# An antibody Fv against glutathione-dependent formaldehyde-activating enzyme

The target, glutathione-dependent formaldehyde-activating enzyme (GFA): MKTIHKGACLCGEIRFTVATPLGAGDVCHCVQCRKWTGHQFANTEVPRAALSIEGEQHLKWFHSSNKVRRGFCNHCGSSLFFDPIDTVKHQWIGIALGAFESPTHTKINLHIFTAEKGDYYEITDGAKQNDY

The starting Fv: VH: EVQLEESGPELVRPGTSVKISCKASGYTFTKSYIGWVKQRPGHGFEWIGDISPGEGVTTNNEKFRGKAILTADTSSSTAYMQLSSLTSEDSAVYFCARLGYLDFFVDYWGQGTSVTVSS VL: DIVLTQAAFSNPVTLGASASISCRSSKSLVRPGVPTSLYWYLQKPGQSPQLLIYQVSNRFSGAPDRFSGSGSGTDFTLRISRVEAEDVGVYYCAQDLDDIWTFGGGTKLEIK

The predicted pose of the binder on its target:
């Protein structure tokens, strides 16, 4: 199965490819993710070796902790990457599902941090929910 | 519910080894680290090290190099710590703990495993 | 290693009063552009620790709003307003600035 998935930020200055089928998506409802993206953060984790980025000079990083940085476009603000800093321990990077071009051939199958979910919406897709 | 269930108390002889288990549930085991912490009366908590279960990569406190070996079995969602060459200084309560999924800070702890080393 | 220093006991407090618990670091925990990784845990008698505060001042999910954290650099404080009987236990600060976790010696909250 040959699979290349493509995506970009809103303004197109950051473009990326993922050279592997996409795993299932999960949605984080924590306060940090909601403040960062303006809503729940739907993402998929991909192997670092499968990800190629063009326009990386436009990519800016916010270190949300000693262990995680969050990548976004310095021009349009698109939230793109959830990136553990220790790349030896974490061979994956999280990518916003909304930044991929269709078709993704994946679906959301998990919600996490639902104990911190905003009060203004319901989760209705029937996927598994973890409080944390 | 995030839960970490540790194996039961151990009474062991000096110079032997012991292996403590920590079974995780309520989250995706391979997405978080499992850390290990030692608590002795009057000494507070000491960090031993942690493991990334999916990758098998460990980080150890230098003070525990050669003392503690961390492993994980993803098929059973269980982390292990083996303590070797036991002395009375190893008598303690040992906790496993989850390093939180998003920011990798310790958010949930096991119930603790008491290890007593006596001759 | 970064040493976190706490007094072994808080000043005894009456139920409903405020309590403050201090933590002093041997080295500044500031790293420019990064939130300070200072945590507070409560270990109730016979229980495992539970996370109350992360990154100095953020309450962890489920932590009561009467707990608040503050401080910077080397000096940090956990404040408990309206102390309740269930708040009895030992409070630990912790940090992981250099990927080596260290913990304070713990401060026992006493109610008189």

Residues are numbered sequentially along each chain; antibody residues carry VH or VL, and unmarked residues are the target's. All structures and effects on binding were computed from models of the interface, not measured.

The site combined strands and loops. VH CDR-H1 and CDR-H2 met the Lys89–His90 loop, while CDR-H3 lay against a nonpolar patch formed by Cys28, Cys30, Phe82, Ile112 and Phe113, near the acidic Asp26 and Glu45. VL covered His63 through Lys67, and both chains touched the terminal Tyr132. Each candidate was made from, and compared with, the best design so far, called the parent sequence.

## 1. VH F104M and VL P35S

VH F104M with VL P35S left predicted binding about level. VH Phe104 had rested against Lys67 and His90; the flexible methionine met Phe113 instead. VL Ser35 traded proline's packing on Ser64 for a hydrogen bond to Gln32. The pose shifted, and gains apparently offset losses.

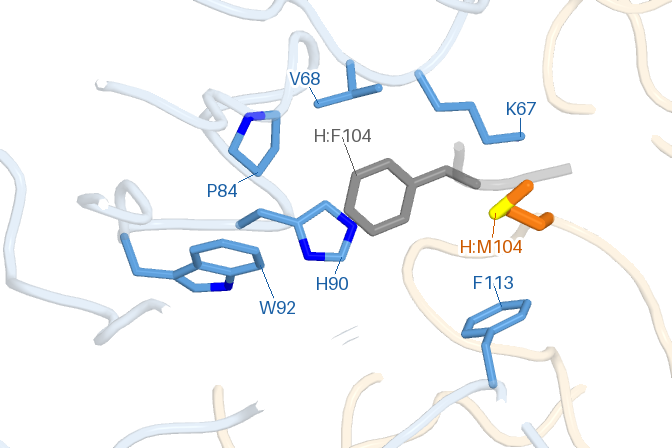
VH F104M near Lys67, His90 and Phe113, with the old side chain gray, the new one orange and target residues blue. Dashes in these pictures mark polar contacts in a single prediction; only those that persist from model to model count as bonds in the text.

## 2. VH E55P

VH E55P made no appreciable difference in the prediction. The CDR-H2 glutamate had only grazed Lys89 through Trp92, and proline likewise brushed Lys89 and Gln91, suggesting that this parent depended little on that charge.

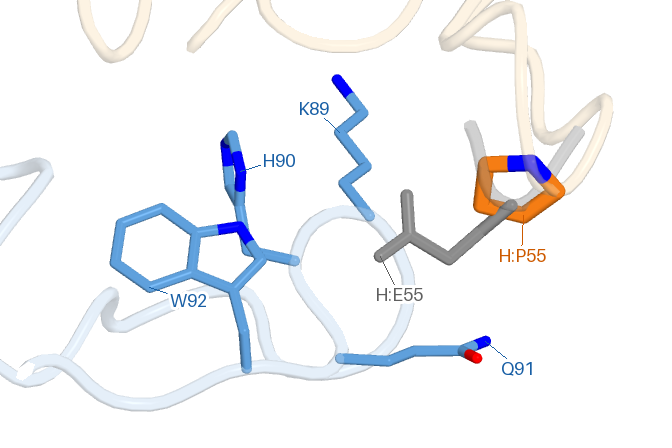
VH E55P beside Lys89, His90, Gln91 and Trp92.

## 3. VL V34Q and Q55T

With VL V34Q and Q55T, predicted affinity held steady. VL Val34 had packed against His63 and Ser65, whereas glutamine hydrogen-bonded to the backbone of His63 and Asn66. VL Thr55 lost the faint contacts with Gln32 and Ser65. The new bonds may merely have repaid the cost of shedding water.

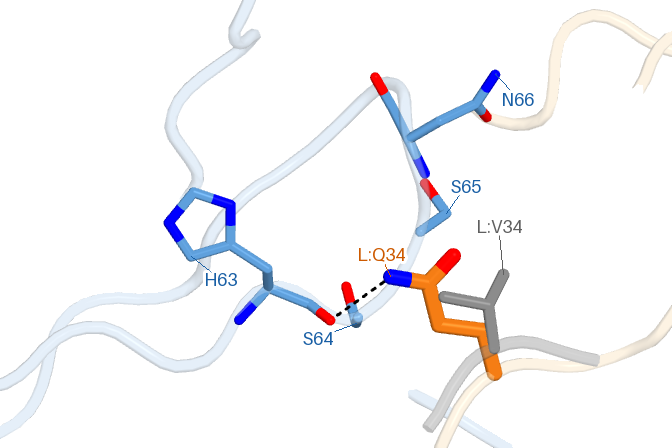
VL V34Q beside His63 through Asn66, with the old binder overlaid on the new pose.

## 4. VH D50N and Y101N, VL S61D

The candidate carrying VH D50N, VH Y101N and VL S61D came out far behind in the prediction. In the parent sequence, VH Asp50 paired with Lys89, VH Tyr101 bonded to Glu45 and packed on Ile112, and VL Ser61 touched Tyr132. The changes removed a charge and an aromatic ring and put an acid near the target's terminus. No reliable pose emerged, so the cause remained unresolved.

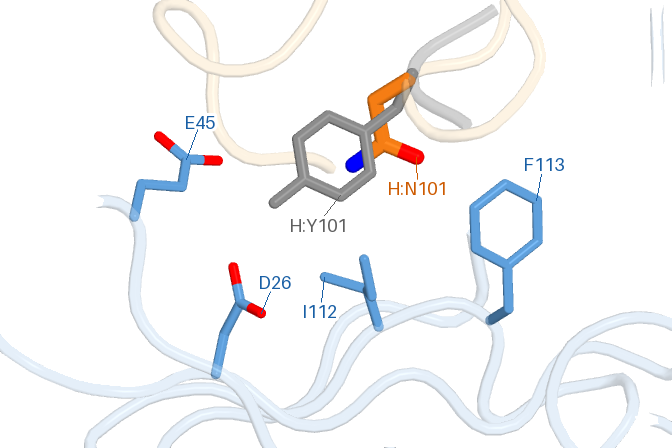
VH Y101N with Asp26, Glu45, Ile112 and Phe113.

## 5. VH F104I, VL D96S and L97P

Combining VH F104I with VL D96S and L97P produced a predicted tie. VH Ile104 left Lys67 and His90, VL Ser96 gave up the salt bridge to Lys67, and the backbone of VL Pro97 bonded to Asn66. As the pose shifted, VH Tyr101 reached Phe82 and VH Leu102 reached Pro84, perhaps compensating.

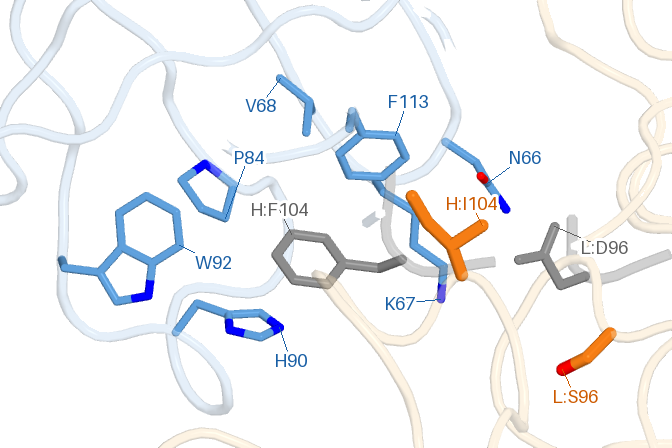
VH F104I and VL D96S near Asn66, Lys67, His90 and Phe113.

## 6. VL F60M and L97K

VL F60M plus L97K neither raised nor lowered predicted affinity noticeably. Methionine took over phenylalanine's packing against Tyr132. VL Lys97, where leucine had only skimmed Asn66, bonded to it through the backbone, which requires no particular side chain.

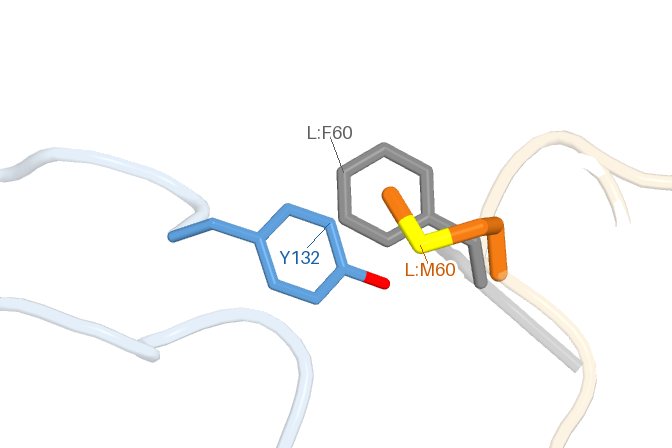
VL F60M against Tyr132, with the old binder overlaid on the new pose.

## 7. VH K31V, D50L and Y101F

VH K31V, D50L and Y101F together finished even with the parent sequence in the prediction. Salt bridges from VH Lys31 to Asp26 and Glu45 disappeared, and VH Leu50 packed on Lys89 in place of an ion pair. VH Phe101 lost the bond to Glu45 but contacted Phe82 and Trp92 as well as Ile112. Nonpolar packing seemed able to replace these polar links, making the lost ring or VL Asp61 likelier explanations for candidate 4.

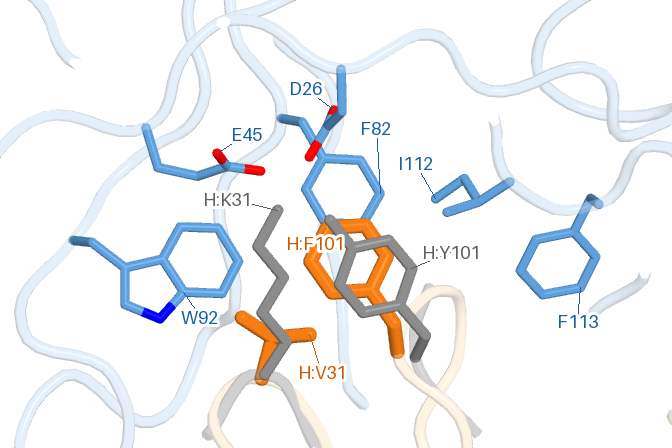
VH Y101F and K31V with Asp26, Glu45, Phe82, Trp92 and Ile112.

## 8. VH Y33D and D103E

Predicted affinity rose sharply with VH Y33D and D103E, and this candidate became the parent sequence. VH Asp33 kept tyrosine's hydrogen bond to His90 while shedding its packing on Lys89 and His90. VH Glu103, like the aspartate before it, made only glancing contact, and VH Tyr101 gained Phe82. A small acid plausibly suited the basic loop, though the contacts did not explain so large a gain.

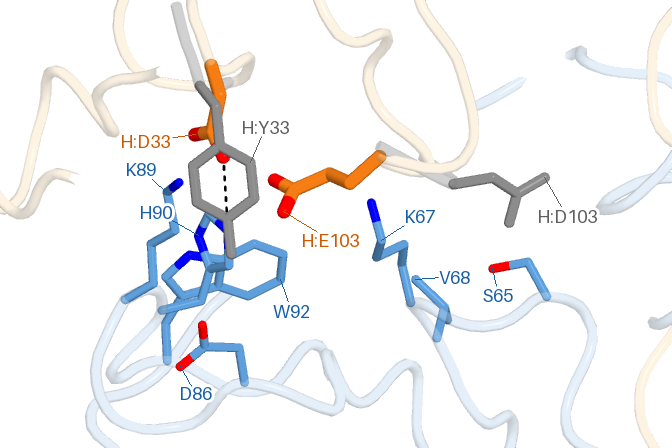
VH D103E and Y33D near Lys67, Lys89 and His90.

## 9. VH D33Y, V57R and E103D

VH D33Y, V57R and E103D were predicted to diminish binding. Two of these undid the previous changes: VH Tyr33 again packed on Lys89 and His90, and VH Asp103 bonded to Gln32 and Ser65. VH Arg57 lost valine's packing on Lys89, and CDR-H2 lost its bonds to the backbone of Lys89 and Gln91. A looser hold on this loop may have outweighed the added bonds.

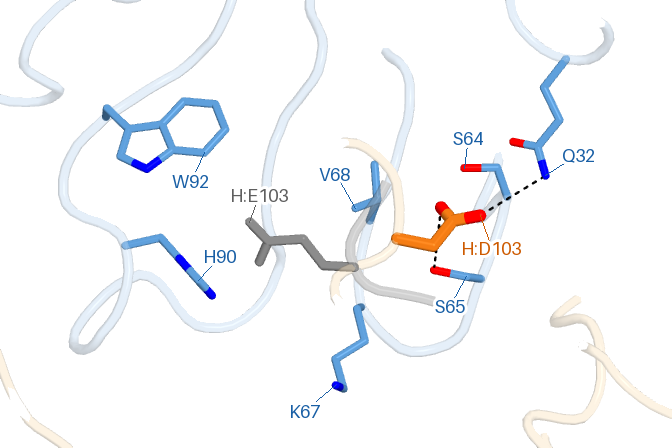
VH E103D near Gln32, Ser64, Ser65 and Lys67.

## 10. VH V57K and E103D, VL R31E

Under VH V57K, VH E103D and VL R31E, predicted affinity fell. The pose moved: VH Asp103 paired with Lys89, VH Lys57 only brushed Val88 and Gln91, and VH Asp33 lost His90. VL Glu31 remained marginal at Asn66, as arginine had been. The rearrangement may have been costly, but no single change could be blamed.

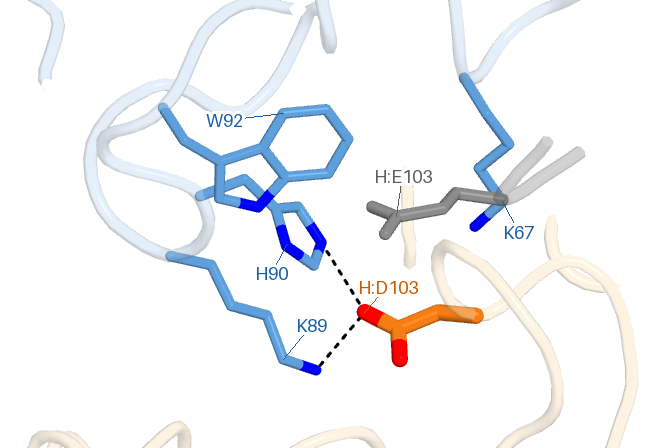
VH E103D with Lys67, Lys89, His90 and Trp92.

## 11. VH S52T and R98G

The prediction was essentially unmoved by VH S52T and R98G. The bulkier threonine lost serine's bond to the Lys89 backbone, and glycine lost arginine's bond to the Tyr132 backbone. VH Asp33 also released His90. The contacts did not show why these losses were tolerated.

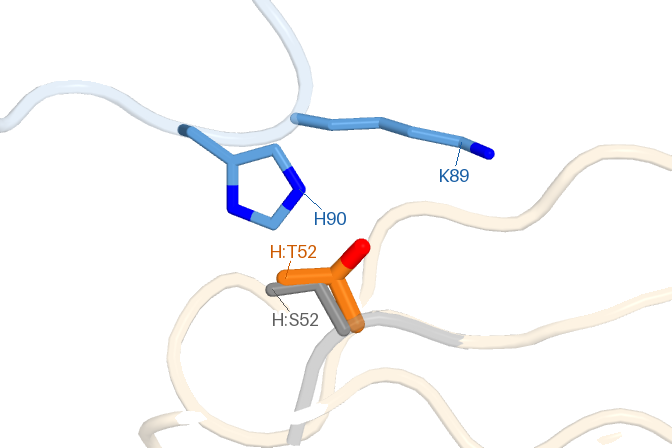
VH S52T beside Lys89 and His90.

## 12. VH Y27F, V57K and G100N

VH Y27F, V57K and G100N came out ahead in the prediction and were carried forward. VH Lys57 extended valine's packing on Lys89 to Val88, probably through its long hydrocarbon stem. VH Phe27 still only grazed Asn130, and VH Asn100 made no lasting contact, though either might have shaped its loop. VH Glu103 gained packing on Ser64. Since lysine also appeared in candidate 10, any benefit from it seemed to depend on context.

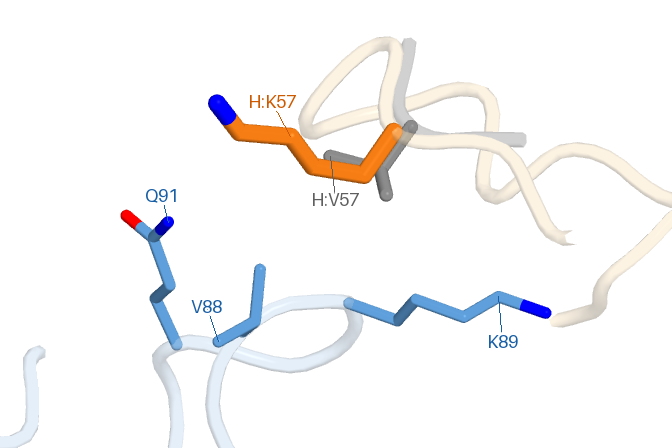
VH V57K beside Val88, Lys89 and Gln91.

## 13. VH F27V and T59A

VH F27V with T59A lowered predicted affinity steeply. Alanine could not maintain threonine's hydrogen bond to Lys89, and VH Tyr101 lost packing on Glu45. Contact between VH position 27 and Asn130 stayed faint, but removing the ring may have undermined CDR-H1. Candidate 1 had lost the same threonine bond without penalty, so that bond alone was a doubtful explanation.

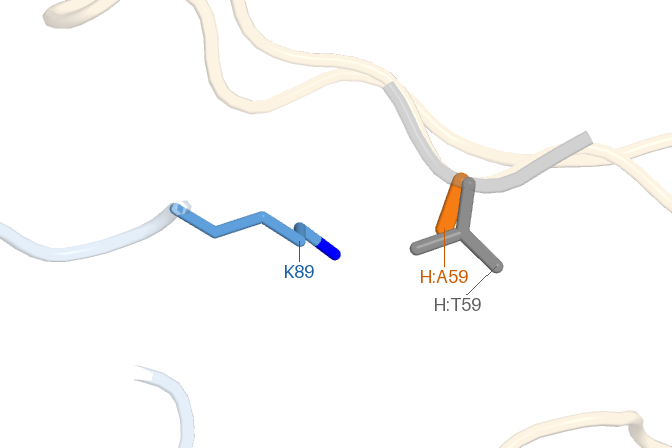
VH T59A beside Lys89.

## 14. VH E103D

VH E103D alone was predicted to boost binding and gave the new parent sequence. In this background, glutamate had bonded to Ser64 and Ser65 and paired with Arg70. Aspartate gave up that salt bridge and bonded to Gln32 and Ser65, while VL Pro35 gained packing on Ser65. The shorter acid may have fitted this polar niche with less strain. This also hinted that VH Asp33 lay behind the gain in candidate 8, and that the setbacks in candidates 9 and 10 depended on their other residues.

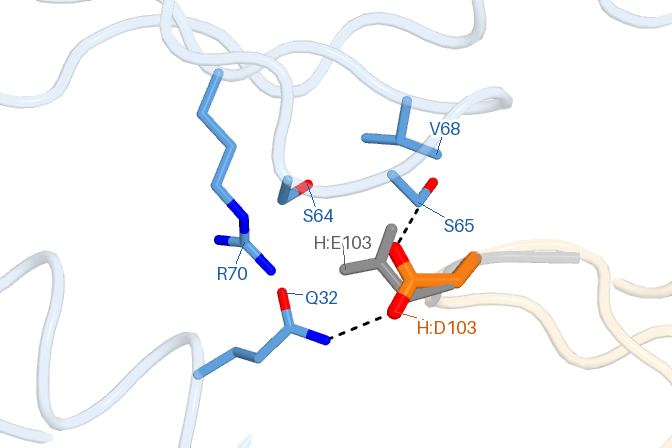
VH E103D among Gln32, Ser64, Ser65 and Arg70.

## 15. VH L102M and VL R31K

VH L102M and VL R31K scarcely altered predicted binding. Methionine kept leucine's contacts with Cys30 and Phe113 but exchanged Cys28 and Phe82 for Gln32, suggesting that the patch accepted either nonpolar shape. VL Lys31 stayed peripheral to Asn66.

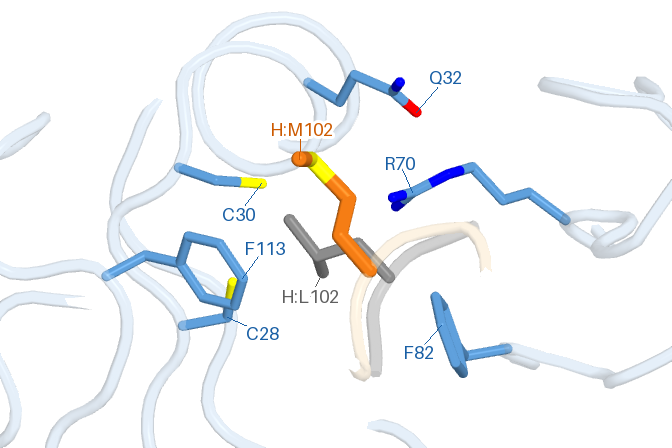
VH L102M among Cys28, Cys30, Gln32, Phe82 and Phe113.

## What the predictions favored

Candidate 14 was best overall, with a confidently modelled interface and predicted binding far above the start. It retained VH Y27F, Y33D, V57K and G100N, with position 103 back at aspartate.

Its sequence: VH: EVQLEESGPELVRPGTSVKISCKASGFTFTKSDIGWVKQRPGHGFEWIGDISPGEGKTTNNEKFRGKAILTADTSSSTAYMQLSSLTSEDSAVYFCARLNYLDFFVDYWGQGTSVTVSS VL: DIVLTQAAFSNPVTLGASASISCRSSKSLVRPGVPTSLYWYLQKPGQSPQLLIYQVSNRFSGAPDRFSGSGSGTDFTLRISRVEAEDVGVYYCAQDLDDIWTFGGGTKLEIK

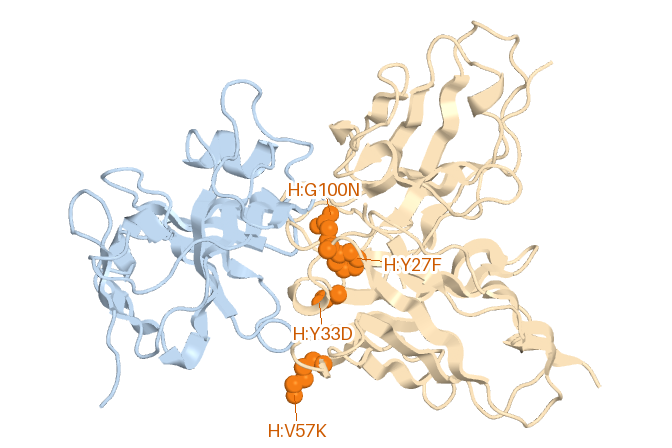
The final complex, with the target pale blue, the binder pale orange and side chains that differ from the start as orange spheres.

The predictions favored surrounding Lys89 and His90 with compact polar groups, above all an acid at VH 33, accompanied by VH Asp50 and Thr59, with VH Lys57 lying along Val88 and Lys89. On the nonpolar patch, they favored an aromatic ring at VH 101 and leucine or methionine at VH 102. Beside Gln32 and Ser65, aspartate at VH 103 beat glutamate in the only isolated comparison. VL contacts along His63 through Lys67 and at Tyr132 accepted several chemistries.

The combinations to avoid were those that stripped the ring from VH 101 while neutralizing VH Asp50 and making VL 61 acidic, or that shrank VH 27 and 59 together. Returning tyrosine to VH 33 and reversing the charge at VL 31 were also suspect, although neither was tested alone.